# Fitting a helical minibinder to a Cytophagales thiol-disulfide isomerase

A protein surface that mixes hydrocarbon with charge poses a chemical problem: a partner must cover nonpolar side chains without stranding polar groups away from water. The target here, a thiol-disulfide isomerase/thioredoxin from Cytophagales, presents such a surface, built mostly from helices. The partner is a 64-residue minibinder. All structures and binding outcomes are computational estimates, and none has been measured.

Target sequence: MKKNRIGFAVLMALALPWTALAQSAGKEFTVSGTVQNFKPGSKAYLETNEQLSRKLDSTQIDAEGKFTLKGRELNGGSFYKLNLANEQVSSLLVDGGENLTVTADAKDKSKLQVKGSVNMEFYPKIVEIDVMMREKHKAWQKRAAAAASKNDFKAGQAIDQEVVTENQKVIETVKAMIPQMGTSTVAMISLKYLDPKEHFDMYESLAQKMQQAGIKSKQAQAFINFVNMTKAETTAQANQVAIVEGALAPDVTLENAQGQPVSLSSLRGKYVLIDFWASWCGPCRQENPNVVRVYNKYKDKGFEVYSISLDDSRDKWLKAVQADGMIWTNVLGKKNGSAPVAQQYSIQVIPTTYLLDKEGKIIAKNLRGQALEQKLSEILDK

Starting binder: MSEEAMELKEEAEELMKISSDVEDYIDLFWASLLLQYAYDDEAESIAIKKAKKIVKKVKERLSQ

Modelled complex:
């Protein structure tokens, strides 16, 4: 059971009112058909989009070729399958609240159409672009290989220019369509053609529209968070204060294994090794025994370790702490589902360590192995 | 969506929470989104290959 239901699981402690609210949090939608040449009594199904799909609703197509299926969208943007008599299948992109209409002909699969939403108006157009570009890339790869085998620089250069030109045509086409898509999920999907570095205004515009419309769906909130975090990270990199020797290390307060907040500043008066690591980080795990040895040697001489884990699982974190004998201060860098400490310290790689003096100033970076013990002996051994 | 795609999507989303590299953050977001919205089996296969490369790259960068 790997599916993440964070929003609903968080509400379990608020018993009856929250349980009833969570069950009604999604939005219903309908799929109604008027179809031709299907046998009366044939079934129409609404199915999940999983590889082993499940039938969510079924009904009979009546003597007049009509049916109605109902579903409930919980995430604010999902694919479903419409299955007509196990003979014709269509993908549906559903935000919730739609009343979709279907026309189809059992004798001519090309007549299957789904209407009644912005998603279904534009989604087929985006799929057409995807299929076209997939075929162009295959052809370009063949031509590039042929040009390379013949050392034909001019042909290679012409192919590269063609790729640029066709990509630009797609960018302009998609840019023109996105404003027509409003806040629908297809707008978010269509941004895949627009590099955020060059077109971030389109990302911000969509996120702002979703916020102004009061959209609270999981998909919209995930997109809004992505836009906000990308903007914040870009700003932080532009305004980054250097984490360098001589600077005061930024203070942080993070929870230990018992859920108690422990601040870095609470360790003032000691030399402190800040250790950014994770249980899945091989080089981190290989260094931990050395840190254990060094800690045991210097803990009574004013040395402390403040290990900040970047693990996504509390269980994996604590198992690794136990397995590696990490008996010093251990805190989890995640708080409320995010790791702002990694951003605050501009962590680009782990392991990353900082050695602090008794006032919290950085005096060394990335001391590992024997270099760590050598530095501490210079400071703490007389 | 296959079990492999679902697990890979979840992995990409968890890496986003701890990444501070803008390029990685963007790549991880699109890995998750392309897996979520793959429109046919070929699109899903392509998305899985791309997401595996992105997740491997990000894990290696974070583990240096």
């Amino acid at each position: 059971m790997k599916k993440n239901r964070i929003g609903f699981a968080v509400l379990m402690a608020l018993a009856l009112p929250w349980t009833a609210l969570a069950q009604s949090a999604g939005k219903e939608f309908t799929v109604s058909g008027t179809v031709q040449n299907f046998k009366p009594g044939s079934k129409a199904y609404l199915e999940t989009n999983e590889q082993l799909s499940r039938k969510l609703d079924s009904t009979q197509i009546d003597a007049e070729g009509k049916f109605t299926l109902k579903g409930r969208e919980l995430n604010g943007g999902s694919f479903y399958k419409l299955n007509l008599a196990n003979e014709q299948v269509s993908s549906l992109l559903v935000d919730g609240g739609e009343n979709l209409t279907v026309t189809a002909d059992a004798k001519d699969k090309s007549k299957l159409q789904v209407k009644g939403s912005v998603n279904m108006e534009f989604y087929p157009k985006i799929v057409e672009i995807d299929v076209m570009m997939r075929e162009k890339h295959k052809a370009w790869q063949k031509r590039a290989a042929a040009a390379a085998s013949k050392n034909d620089f001019k042909a290679g250069q012409a192919i590269d220019q063609e790729v640029v030109t066709e990509n630009q045509k797609v960018i302009e086409t998609v840019k023109a369509m996105i404003p027509q898509m409003g806040t629908s999920t297809v707008a978010m999907i269509s941004l895949k053609y627009l590099d955020p570095k060059e077109h971030f205004d389109m990302y911000e515009s969509l996120a702002q529209k979703m916020q102004q419309a009061g959209i609270k769906s999981k998909q919209a909130q995930a997109f809004i968070n992505f836009v906000n975090m990308t903007k914040a990270e870009t700003t932080a990199q532009a305004n980054q204060v250097a984490i360098v020797e001589g600077a005061l290390a930024p203070d942080v307060t993070l929870e230990n294994a018992q859920g108690q907040p422990v601040s870095l500043s609470s360790l003032r008066g000691k030399y402190v090794l800040i250790d950014f690591w994770a249980s899945w980080c091989g080089p981190c795990r290989q260094e931990n025994p050395n840190v254990v040895r060094v800690y045991n040697k210097y803990k009574d001489k004013g040395f402390e370790v403040y290990s900040i884990s970047l693990d996504d699982s509390r269980d994996k974190w604590l198992k690794a702490v136990q397995a590696d004998g990490m008996i010093w201060t251990n805190v989890l860098g995640k708080k409320n589902g995010s790791a702002p400490v990694a951003q605050q310290y501009s962590i680009q790689v782990i392991p990353t360590t900082y050695l602090l003096d008794k006032e919290g100033k950085i005096i060394a970076k990335n001391l590992r192995g024997q270099a760590l013990e050598q530095k501490l002996s210079e400071i703490l051994d007389k | 969506m296959s079990e492999e795609a679902m697990e890979l999507k979840e992995e990409a989303e968890e890496l986003m929470k701890i990444s501070s590299d803008v390029e990685d953050y963007i790549d991880l977001f699109w890995a998750s989104l392309l897996l979520q919205y793959a429109y046919d089996d070929e699109a899903e296969s392509i998305a899985i290959k791309k997401a595996k490369k992105i997740v491997k790259k990000v894990k290696e960068r974070l583990s240096q």

In the starting model, the binder's second helix lays Tyr25, Ile26, Phe29, Trp30, Leu33 and Tyr37 against the target. The following loop and third helix bring binder Tyr39, Asp40, Glu42 and Ile46 around target Arg134. Each step mutates the incumbent, the best design so far, and is judged against it.

## Step 1: Y37M

Y37M is flagged for a predicted loss of affinity. Binder Tyr37 lies against target Phe79, Leu93, Thr185, Met188 and Ile189, and hydrogen-bonds to Gln219 and the Gly77 backbone. Methionine keeps only the contacts with Thr185 and Ile189, suggesting that hydrophobicity alone cannot replace a broad ring with a polar tip. Tyrosine stays.

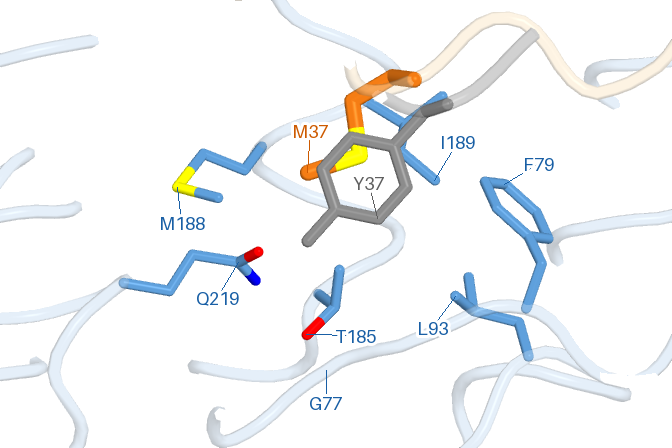
Y37M, with the old side chain in gray, the new in orange, and target Gly77, Phe79, Leu93, Thr185, Met188, Ile189 and Gln219 in blue. Each close-up shows one of several predicted models, with close polar atoms joined by dashes; the text goes by what most predictions agree on, which may be fewer bonds.

## Step 2: A38V

If A38V is introduced, binding is expected to suffer. Either side chain at this loop position only grazes target Asn49 and Phe79. However, the binder shifts, and its Tyr37 loses the hydrogen bond to target Gly77 and the contact with Leu93. Branched valine may fit poorly beside the tyrosine, and alanine is retained.

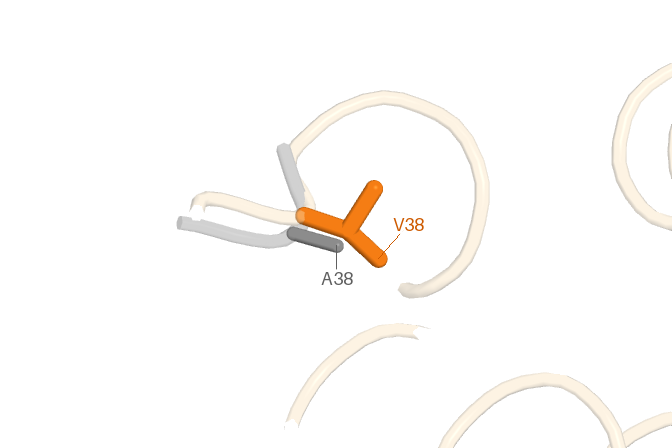
A38V, with no target residue near enough to draw.

## Step 3: S19V

Set against the incumbent, the S19V variant is predicted to bind far better. Neither side chain makes a lasting contact with the target, although binder Gln36 gains a hydrogen bond to target Gln219. Valine may restrict the loop preceding the second helix, but the contacts do not explain so large a gain. S19V is carried forward.

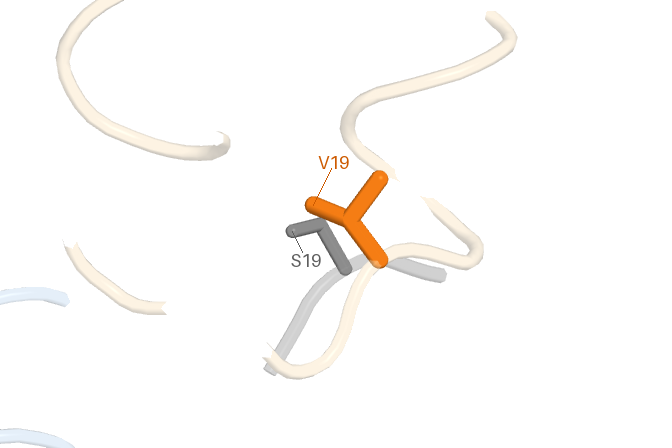
S19V, with the target too distant to appear.

## Step 4: E42W

Prediction places E42W far below the incumbent. Binder Glu42 forms salt bridges with target Arg134 and Lys138, despite the like charge of nearby Glu135. Tryptophan still rests against Arg134 but cannot pair with either positive charge, a likely cause of the decline. Binder Tyr37 also loses packing against target Gly77, Leu93 and Met188. Glutamate stays.

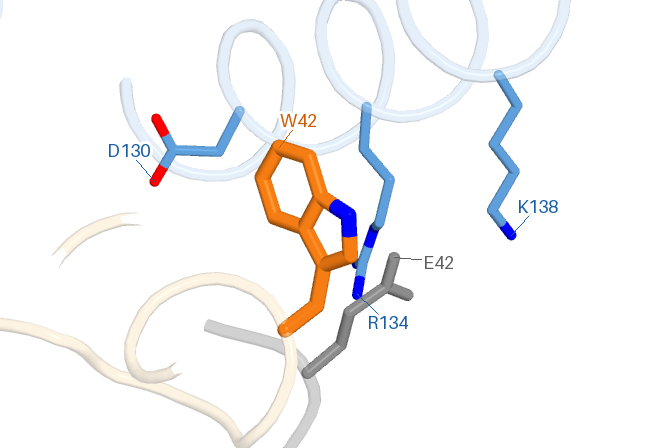
E42W beside target Asp130, Arg134 and Lys138.

## Step 5: E23Q and F29K

The computed effect of E23Q with F29K on binding is strongly negative. In the incumbent, binder Glu23 pairs with target Lys197, and binder Phe29 meets target Phe226. The variant cannot be placed reliably, so its contacts are unknown. Removing a salt bridge and putting charge into an aromatic contact could each be costly, but this step cannot separate them. Neither mutation is kept.

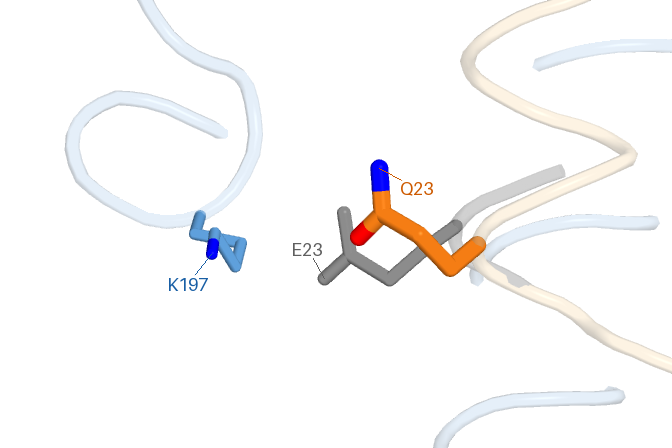
E23Q near target Lys197, with the variant superimposed on the earlier pose.

## Step 6: L34D and R61S

Owing to L34D and R61S together, the complex is predicted to strengthen. Binder Leu34 lies against target Lys192, whereas aspartate only brushes it in this model, though it brings a complementary charge. Binder position 61, on the third helix, has no persistent target contact before or after.

Elsewhere, binder Tyr25 gains hydrogen bonds to target Asn225 and the Ala222 backbone, and binder Val22 reaches target Met229. In exchange, binder Ile26 leaves target Pro196 and Thr230, and binder Trp30 loses a hydrogen bond to target Tyr203. Neither mutation can be credited alone, and both join S19V in the incumbent.

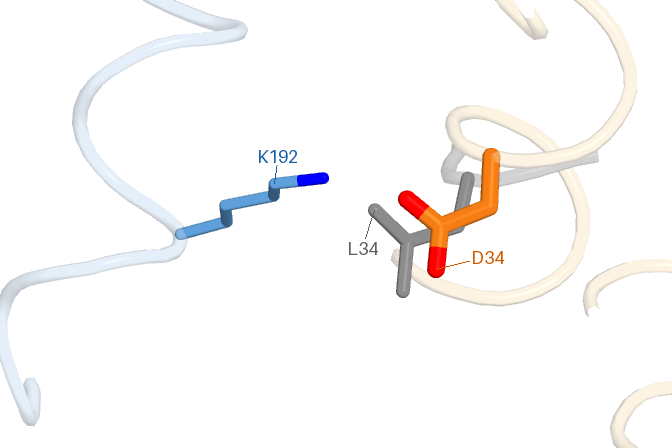
L34D beside target Lys192.

## Step 7: E7D and Y39R

E7D with Y39R is flagged for a large predicted loss of affinity. Binder Glu7, on the first helix, has no regular partner on the target. Binder Tyr39 covers target Val127, Asp130 and Val131 and hydrogen-bonds to Asp130 and Arg134. The variant yields no trustworthy arrangement. Losing the ring and placing a positive charge near target Arg134 is a plausible cause, although Y39R is not tested alone. The incumbent stands.

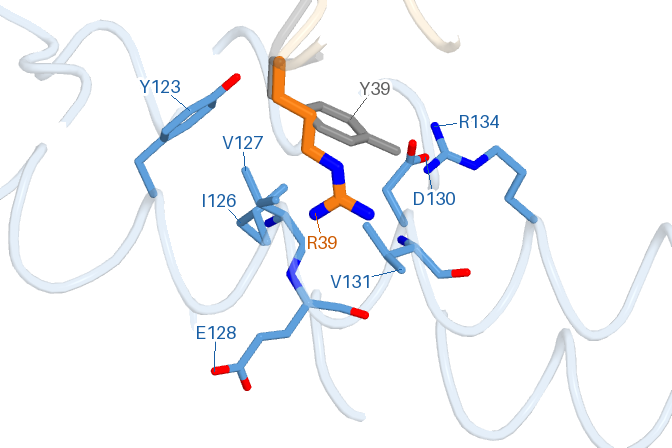
Y39R overlaid on the earlier pose, among target residues including Val127, Asp130, Val131 and Arg134.

## Step 8: L33M

If L33M is introduced, the prediction is impaired binding. Binder Leu33 touches target Met188 and Ile189, while methionine keeps only Met188. Binder Tyr25 also loses its hydrogen bonds to target Ala222 and Asn225, although contacts with target Pro196 and Tyr203 return. Branched leucine may seat the helix better than flexible methionine, and it is retained.

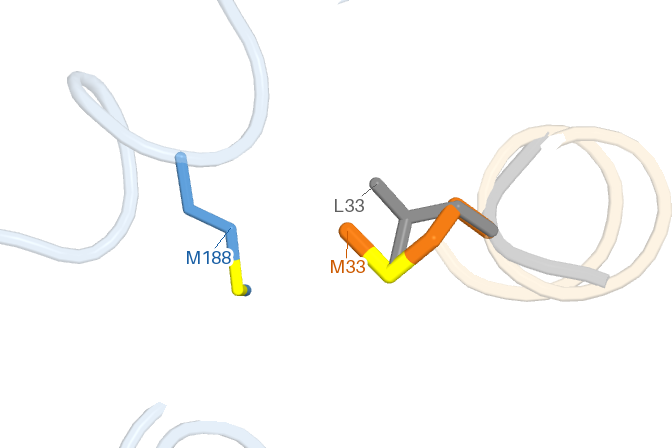
L33M beside target Met188, with the old binder superimposed on the new pose.

## Step 9: Y37L and D40V

Compared with the incumbent, the variant carrying Y37L and D40V is far inferior in modelled binding. Leucine keeps contact with target Phe79 and Ile189 but gives up the tyrosine's wider packing and its hydrogen bonds. Valine removes the salt bridge from binder Asp40 to target Arg134, and neighbouring binder Tyr39 loses packing as well. A new salt bridge between binder Asp34 and target Lys192 apparently cannot compensate. Either mutation may contribute, and both are dropped.

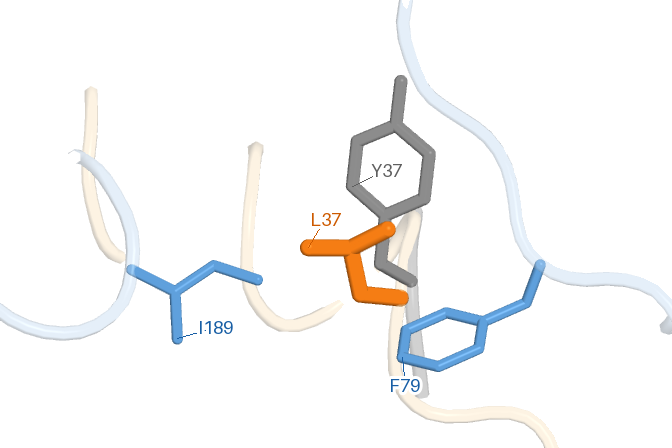
Y37L beside target Phe79 and Ile189, with the old binder overlaid on the new pose.

## Step 10: S20D

S20D comes out about level with the incumbent in predicted binding. Serine and aspartate alike only skim target Met229 from the binder's loop, so the added charge probably remains in water. Serine stays.

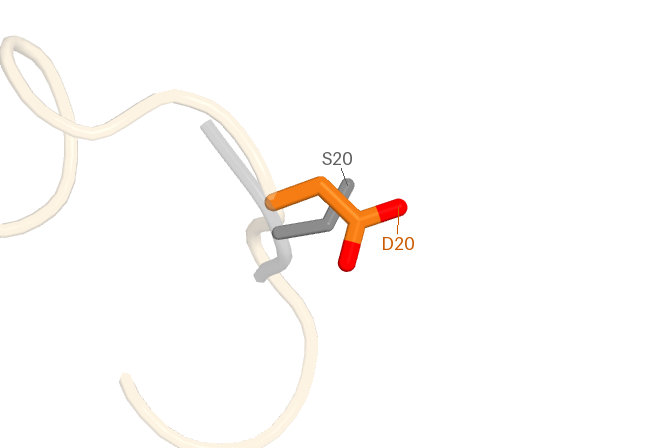
S20D, with no target residue close enough to show.

## Step 11: S20G

The expected effect of S20G on binding is roughly neutral. Glycine preserves the same marginal approach to target Met229. Together with S20D, this suggests that the side chain of binder Ser20 contributes little. The incumbent is unchanged.

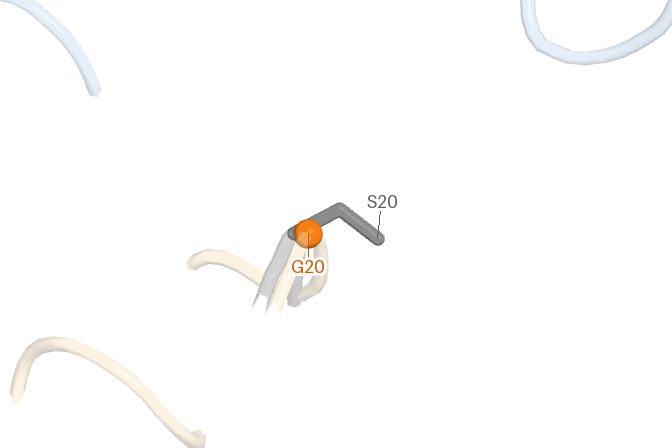
S20G, with the target outside drawing range.

## Step 12: I26K

With I26K, the modelled complex strengthens. Binder Ile26 rests against target Phe226, and lysine does the same. Its methylene chain can supply nonpolar contact while its amino group stays hydrated, which may suit a partly exposed position, but no changed contact accounts for the gain. I26K is carried forward.

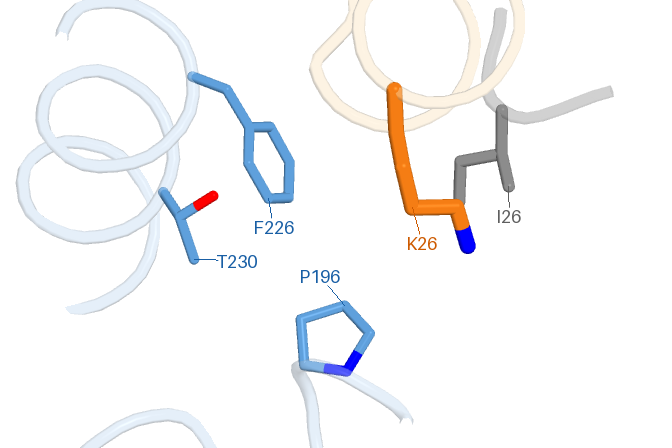
I26K beside target Pro196, Phe226 and Thr230.

## Step 13: E3K and S61K

E3K with S61K is flagged as making little difference to predicted affinity. Binder position 3 loses a glancing contact with target Gln51, and binder position 61 remains unengaged. New contacts link binder Ile18 to target Trp280 and binder Ser20 to the backbone of target Ile347, without evident benefit. Neither mutation is adopted.

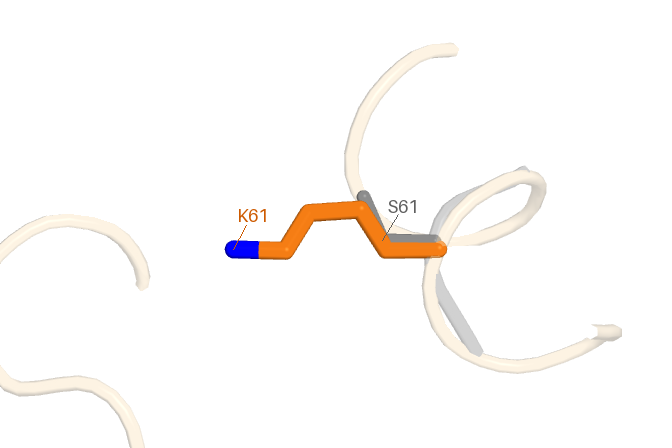
S61K, with the old binder placed on the new pose and no target residue near enough to draw.

## Step 14: E23R

If E23R is introduced, essentially no change in binding is expected. Binder Glu23 now makes only faint contact with target Lys197, while arginine forms a salt bridge with target Glu233. An exposed ion pair often barely repays the cost of displacing water and ordering a long side chain, which may be the case here. Glutamate stays.

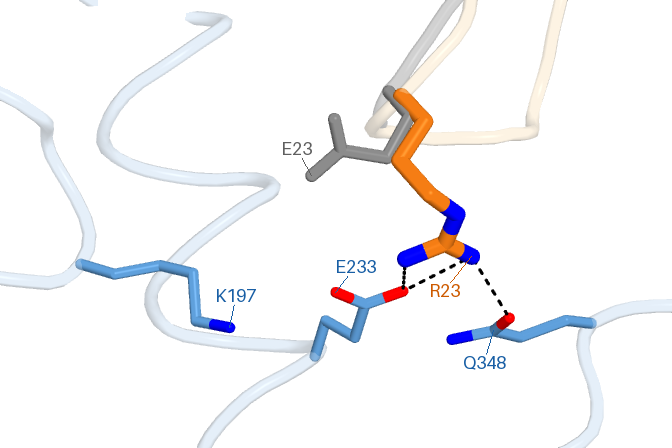
E23R among target Lys197, Glu233 and Gln348.

## Step 15: F29Q and D40N

Set against the incumbent, the variant with F29Q and D40N is predicted to bind far worse. Binder Phe29 nestles against target Met188, Ala222 and Phe223, and binder Asp40 pairs with target Arg134. No dependable model of the variant complex emerges. The amides would remove both a nonpolar ring and a complementary charge. Steps 5 and 9 also implicate these positions, but neither is ever mutated alone. Both mutations are rejected.

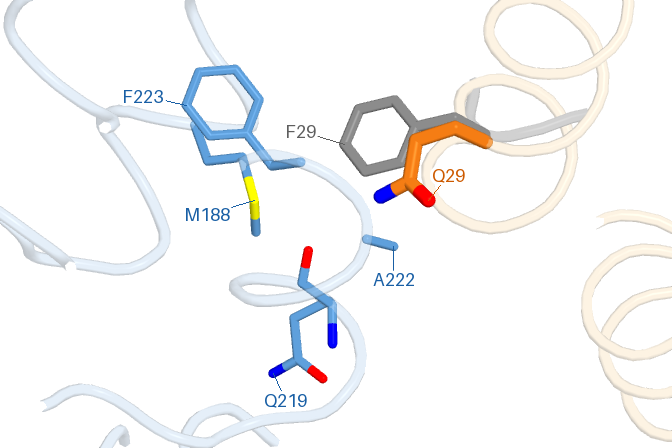
F29Q superimposed on the earlier pose, with target Met188, Gln219, Ala222 and Phe223.

## The design carrying S19V, I26K, L34D and R61S

The best design carries these four mutations. It is predicted to bind far better than the start, and its interface is modelled with confidence.

Final binder: MSEEAMELKEEAEELMKIVSDVEDYKDLFWASLDLQYAYDDEAESIAIKKAKKIVKKVKESLSQ

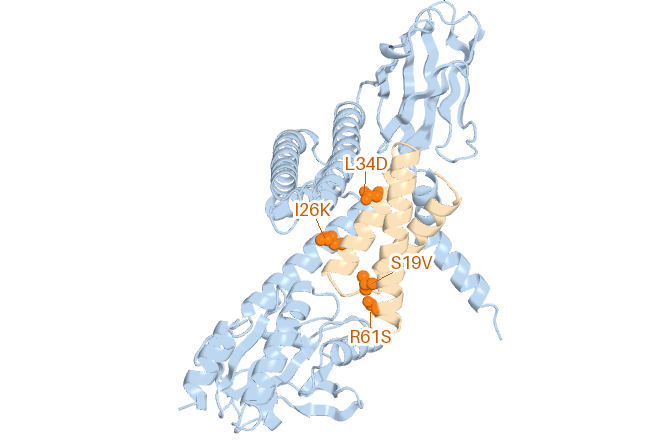
The whole final complex, with the target pale blue, the binder pale orange and the side chains that differ from the start as orange spheres.

## What the target wants from a binder

The predictions favor an aromatic and aliphatic face on the binder's second helix. Tyr37 supplies a ring for the target pocket around Phe79 and Ile189, along with hydrogen bonds to Gly77 and Gln219. Binder Phe29 and Leu33 cover target Met188, binder Trp30 meets target Leu191, Lys192 and Tyr203, and binder Val22 and Tyr25 lie over target Phe226 and Met229. Charge is accommodated alongside this face, where binder Lys26 is preferred to isoleucine and binder Asp34 pairs with target Lys192 in the final model.

Around target Arg134 and Lys138, the predictions favor acids at binder positions 40 and 42, with tyrosine at 39. Valine is preferred to serine at binder position 19 despite lacking steady target contact, while positions 20 and 23 tolerate the substitutions tried.

Single mutations argue against methionine at binder positions 33 and 37, valine at 38 and tryptophan at 42. Paired mutations suggest, less directly, avoiding polar residues at 29, leucine at 37, arginine at 39 and loss of the negative charge at 40.